# A nanobody against Cupin, one side chain at a time

The target is Cupin: MPTRARPDTPQALHLPRLAQGTPGEWVRLPGGNVQVVTLSGTLTGPATPGWLVCLTGEAVVDLPLNNFVRLRPGEGYHVTPEQPWTAFGTRDGTTLLLNAGESL

The starting nanobody is: EVQLVESGGGVVQPGGSLRLSCAASGFTFSDNTMLWYRQAAGIERELIASIDEDGDTNYADSVKGRFTISRDNSENTMYLQMNSLRAEDTGLYYCVKFYQSGDDGWAVDDRAHWGQGTLVTVSS

The two are predicted to dock like this:
Amino acid sequence: MPTRARPDTPQALHLPRLAQGTPGEWVRLPGGNVQVVTLSGTLTGPATPGWLVCLTGEAVVDLPLNNFVRLRPGEGYHVTPEQPWTAFGTRDGTTLLLNAGESL
Amino acid sequence: EVQLVESGGGVVQPGGSLRLSCAASGFTFSDNTMLWYRQAAGIERELIASIDEDGDTNYADSVKGRFTISRDNSENTMYLQMNSLRAEDTGLYYCVKFYQSGDDGWAVDDRAHWGQGTLVTVSS
């Protein structure tokens, strides 16, 4: 068996696990506009435009005029500052990703 | 046709209790997450409780520890037990069910079925 030092193994971040360490608090990923949160109670959405994506669990995103959308894992909704939103997890450990875009 | 009928609202003193019911028909109740929303005058509706198809529950911080959502799938009925009621709990309480989204590749989940609401008034 080889006894030589091996190069470091690349590793992915598990985003839901990372967010679960600070429930209700956004965790910003380095090098980009991506942040993740595990829902704890009702989360007020930031005024940042972008794609909101459910990674695990299930969320209700409340929108103006008594509208809402459900986000299941892999589903996304484009949020904007003109439509303030909140999010509520209907399952424990519900985790959302926000990929912030630039306003046009 | 989906129908949701809330009942059990009324007038109660602070510290009191009420139990709300939501009778459901027109869909497979046991397969759906069900929600309670409430709305006070001049305020946007607030999602306060959810119960999924497995009976797992989640609550808004404003009601956690005081309200209990439950369901009886044999009666197609959801309940909200409201204890330790406060004046700020006054409002219309709505039973809500999501539409099931289609598999056609478009996002169509922005619709829901709402009941008519039942009024809860907490006053001395």

The site spans target strand residues V60, D62, F68, R70 and F88, and loop residues including N66, T90 and R91. Numbering runs sequentially along each chain, with no antibody scheme. All structures, and every verdict on whether a change helps, harms or preserves binding, are computed rather than measured.

## 1. N58D

Binder N58, in CDR2, rests against target F88 and hydrogen-bonds to the backbone of T90. What happens when its amide becomes an acid?

The variant ranks far worse, with no reliable pose. Aspartate cannot donate a side-chain hydrogen bond, and its charge may be unwelcome near target D92.

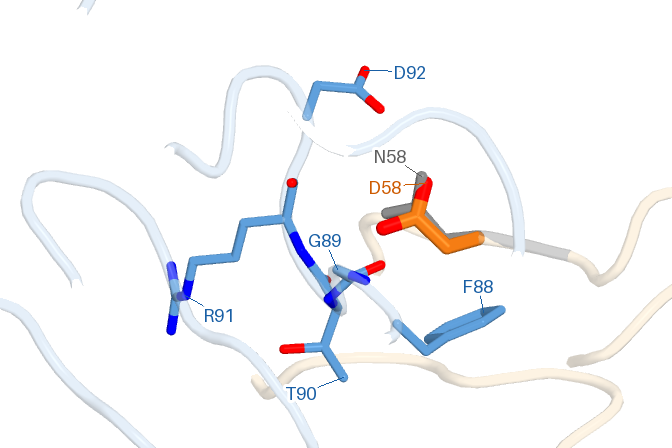
N58D overlaid on the earlier pose, with the old side chain gray, the new one orange and target F88 through D92 blue. Dashes in these pictures mark polar contacts in a single prediction; the description keeps to bonds found in a majority of the models.

## 2. Y59P

Next door, binder Y59 only grazes target G41 and F88. Can proline take its place?

Y59P is predicted to weaken binding greatly, and the complex becomes uncertain. Such light contacts hardly explain this; proline probably disrupts the strand carrying N58.

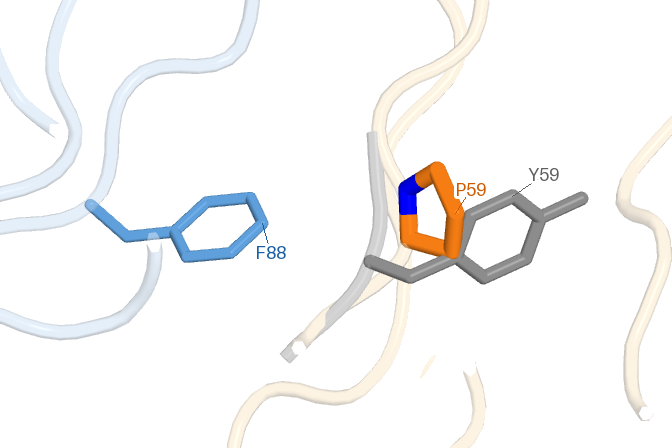
Y59P beside target F88.

## 3. F98M

In CDR3, binder F98 lies against target V60, F68 and R70. What does a flexible methionine do here?

It ranks about the same, and F98 stays. Methionine keeps those partners and reaches target E58, while binder N58 and the S101 backbone gain hydrogen bonds to target D92 and R72, respectively. A ring seems unnecessary for covering this patch.

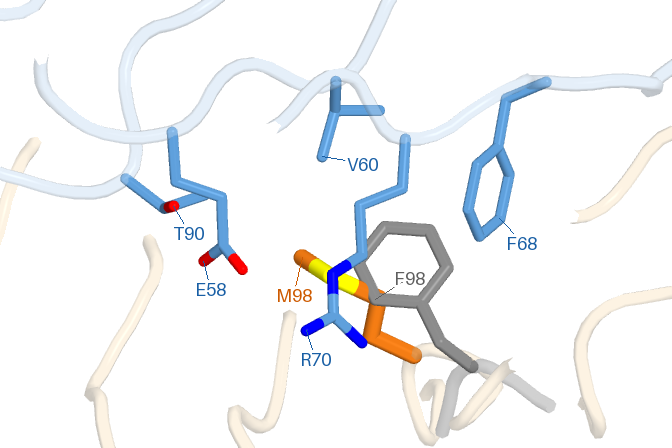
F98M among target E58, V60, F68, R70 and T90.

## 4. L35N

Binder L35, in CDR1, brushes target V60 and T90. How does a polar residue of similar size compare?

L35N is expected to be a much weaker binder, and it has no dependable placement. Leucine may complete a nonpolar surface where an amide would lose water without finding partners.

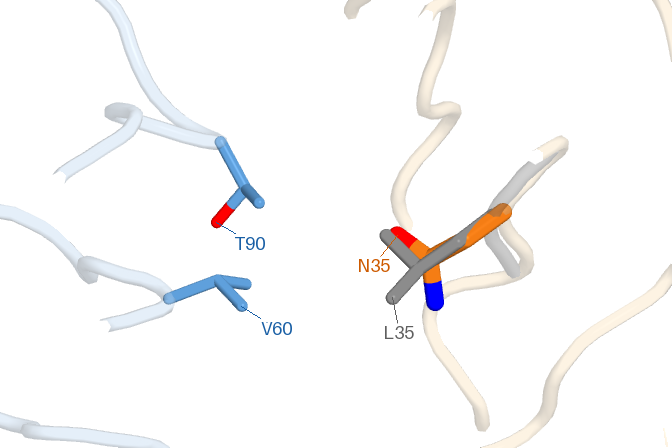
L35N overlaid on the earlier pose, near target V60 and T90.

## 5. T57P

Binder T57, in CDR2, makes no lasting contact with the target. What follows from proline here?

The variant ranks better and becomes the running best. P57 lightly touches target D92; elsewhere, binder E44, V108 and D110 gain contacts with target P64, E75 and V69, respectively. Proline may steady the backbone in a shape that seats the whole binder better.

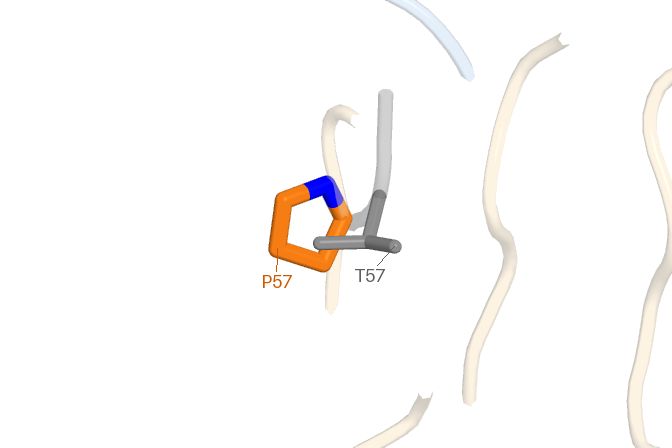
T57P, with no target residue close enough to draw.

## 6. S50T

Binder S50, in CDR2, sits against target T90. What difference does an extra methyl group make?

S50T is predicted to impair binding. Threonine touches target F88 as well as T90, but its branch may crowd a tight space.

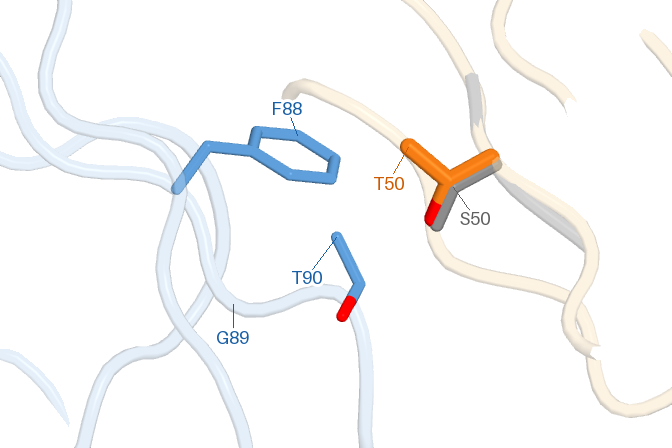
S50T beside target F88, G89 and T90.

## 7. S50Y

Suppose the same serine, facing target T90, becomes tyrosine. How does an aromatic ring fare?

This variant ranks far below the running best and yields no trustworthy pose. The hydroxyl survives, but on a ring that is probably too large.

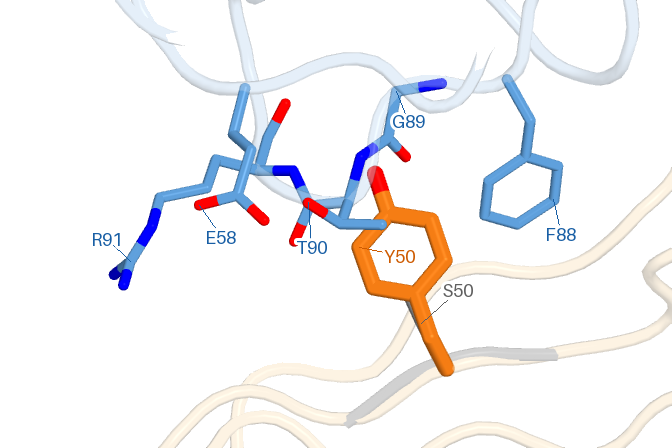
S50Y overlaid on the earlier pose, with target E58 and F88 through R91.

## 8. S50D

And what if a short, charged aspartate replaces that serine against target T90?

Predicted binding is much weaker, again without a settled pose. Burying a carboxylate here probably costs more than any contact repays.

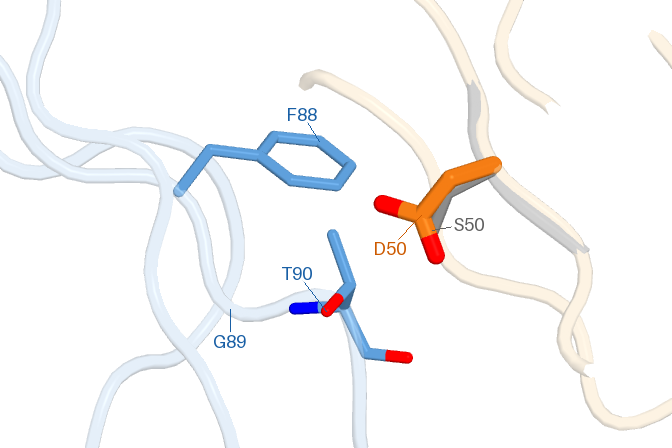
S50D overlaid on the earlier pose, with target F88, G89 and T90.

## 9. A107L

Binder A107, in CDR3, has no steady partner on the target. Does leucine there matter?

A107L is expected to be a stronger binder, and it joins T57P in the running best. Leucine has no steady partner either, so the contacts do not explain the gain.

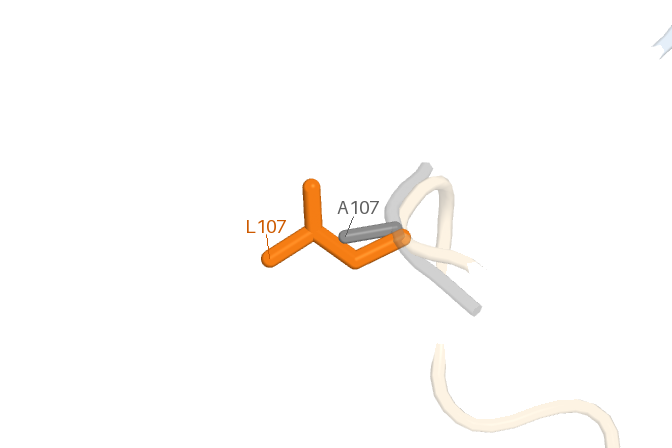
A107L, with no target residue within drawing range.

## 10. P57K

Binder P57 just reaches the acidic target D92. What does a positively charged lysine bring?

The variant ranks worse, so proline stays. Lysine only skims D92, forming no salt bridge, and binder D52 loses its packing against target R91. Backbone shape seems to count for more than charge here.

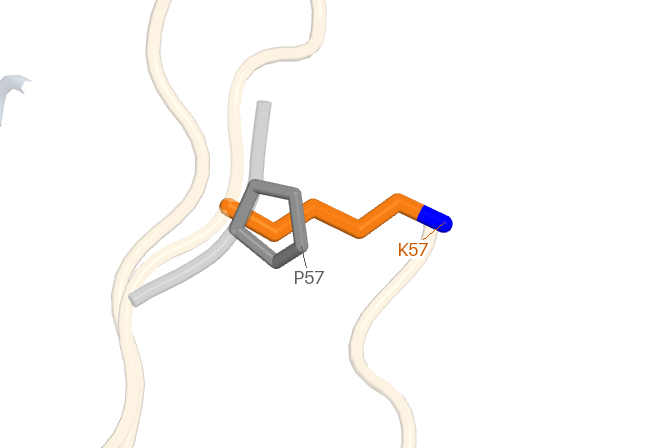
P57K, with no target residue near enough to show.

## 11. S50H

In the running best, binder S50 contacts both target F88 and T90. Does histidine suit that pair?

S50H is predicted to impair binding severely, leaving no clear pose. Histidine can hydrogen-bond, but its ring likely needs more room than is available.

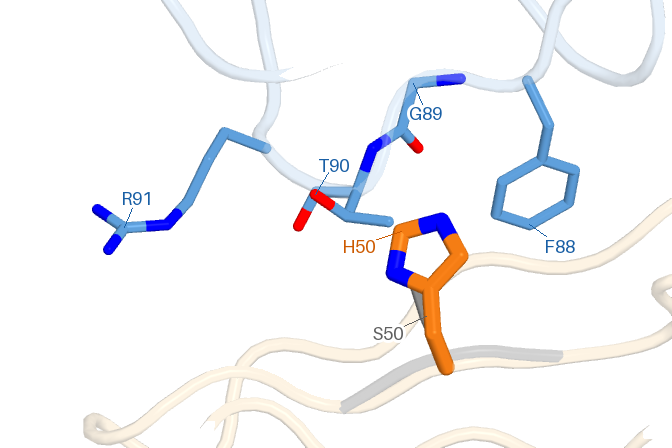
S50H overlaid on the earlier pose, with target F88 through R91.

## 12. S50L

Leucine offers target F88 and T90 a purely nonpolar neighbour in place of binder S50. How does that rank?

Far worse, and the binder cannot be placed with confidence. Aromatic, acidic and aliphatic replacements all fare badly, and threonine less so, which points to size as the shared problem.

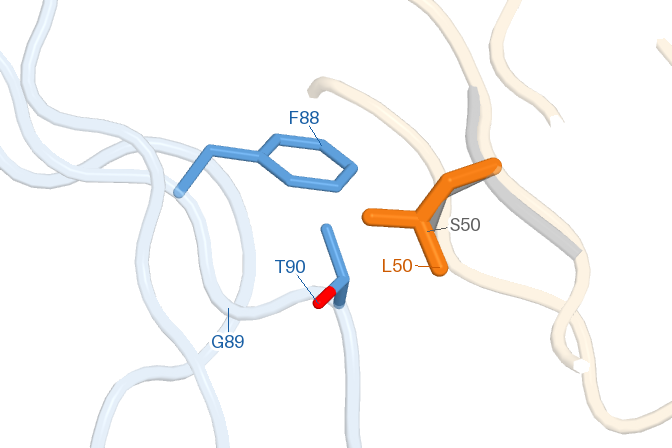
S50L overlaid on the earlier pose, with target F88, G89 and T90.

## 13. F98Y

Return to binder F98, against target V60, F68 and R70. What happens when its ring gains a hydroxyl?

The change is predicted to weaken binding sharply. Tyrosine keeps the same partners, but hydrogen bonds vanish between binder E44 and the target L65 backbone, and between the binder R45 backbone and target N66. Since methionine is tolerated, the hydroxyl may add polarity or rigid length that shifts the binder.

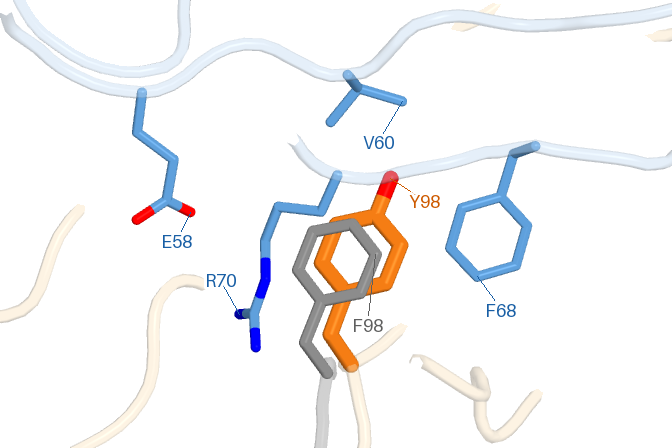
F98Y among target E58, V60, F68 and R70.

## 14. N58S

Binder N58 now simply leans on target F88. Can the smaller, still neutral serine stand in?

N58S ranks worse. Serine keeps the F88 contact and hydrogen-bonds to the target G89 backbone, yet perhaps fills the space less well. A new hydrogen bond does not guarantee a better design.

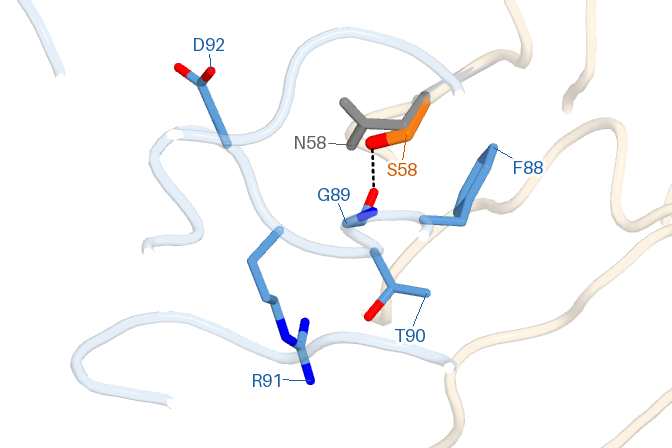
N58S beside target F88 through D92.

## 15. D109I

Binder D109, in CDR3, holds no consistent target contact. What comes of exchanging its charge for isoleucine?

D109I is predicted to improve binding and is carried forward. Isoleucine makes no consistent contact either, and the binder R45 backbone loses its hydrogen bond to target N66. The contacts leave the gain unexplained; an effect on loop shape is possible.

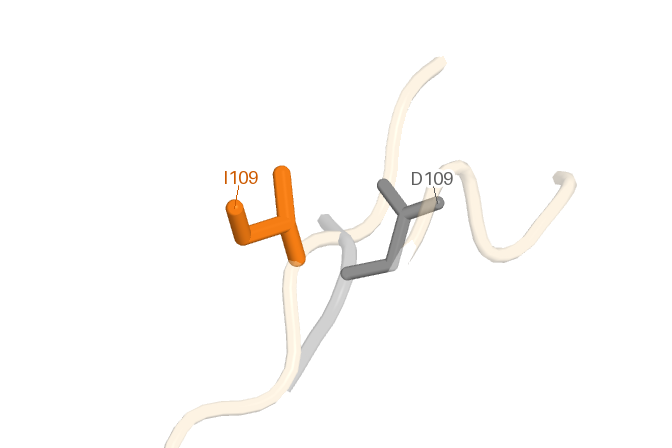
D109I, with no target residue close enough to appear.

## 16. N58E

Glutamate would give binder position 58, where asparagine meets target F88, a longer reach and a negative charge. What is the result?

The variant is expected to be a far weaker binder, with no credible pose. Both acids fare worse than serine, consistent with repulsion from target D92 or the cost of burying charge.

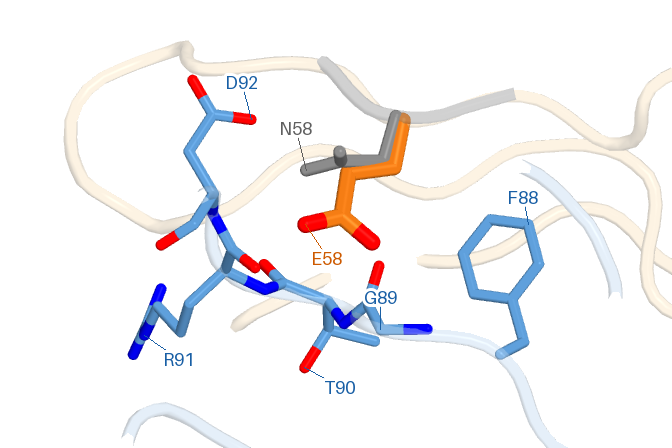
N58E overlaid on the earlier pose, with target F88 through D92.

## What this target wants

The best design overall is T57P+A107L+D109I, which ranks far better than the start and has a confidently predicted interface.

Its sequence is: EVQLVESGGGVVQPGGSLRLSCAASGFTFSDNTMLWYRQAAGIERELIASIDEDGDPNYADSVKGRFTISRDNSENTMYLQMNSLRAEDTGLYYCVKFYQSGDDGWLVIDRAHWGQGTLVTVSS

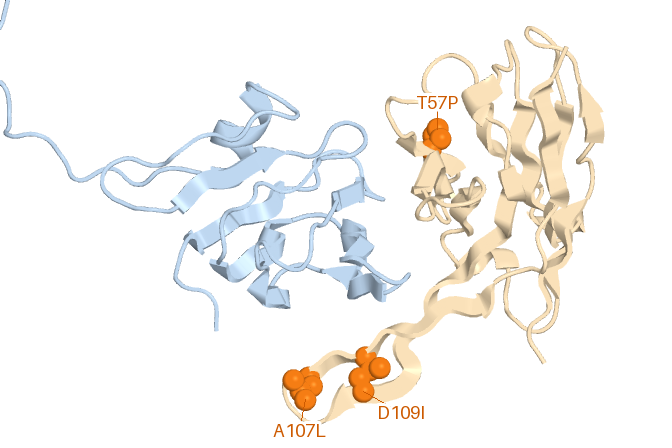
The final complex, with the target pale blue, the binder pale orange and T57P+A107L+D109I as orange spheres.

The predictions favor a nonpolar centre: binder L47 against target V60 and F88, F98 against V60, F68 and R70, and A112 against F68. Polar contacts surround it. Binder Y37 hydrogen-bonds to target D62, and R45 to the N66 backbone. Binder acids form salt bridges with the target's arginines, D52 and E53 with R91, and D110 with R70 and R72. Of these binder positions, only 98 is varied, and it accepts phenylalanine or methionine.

Elsewhere on the binder, the predictions favor a small serine at 50, neutral asparagine at 58, leucine at 35 and proline at 57. They also prefer leucine at 107 and isoleucine at 109, though neither steadily touches the target. They argue against bulk or charge at 50, acids at 58, asparagine at 35, lysine at 57, proline at 59 and tyrosine at 98.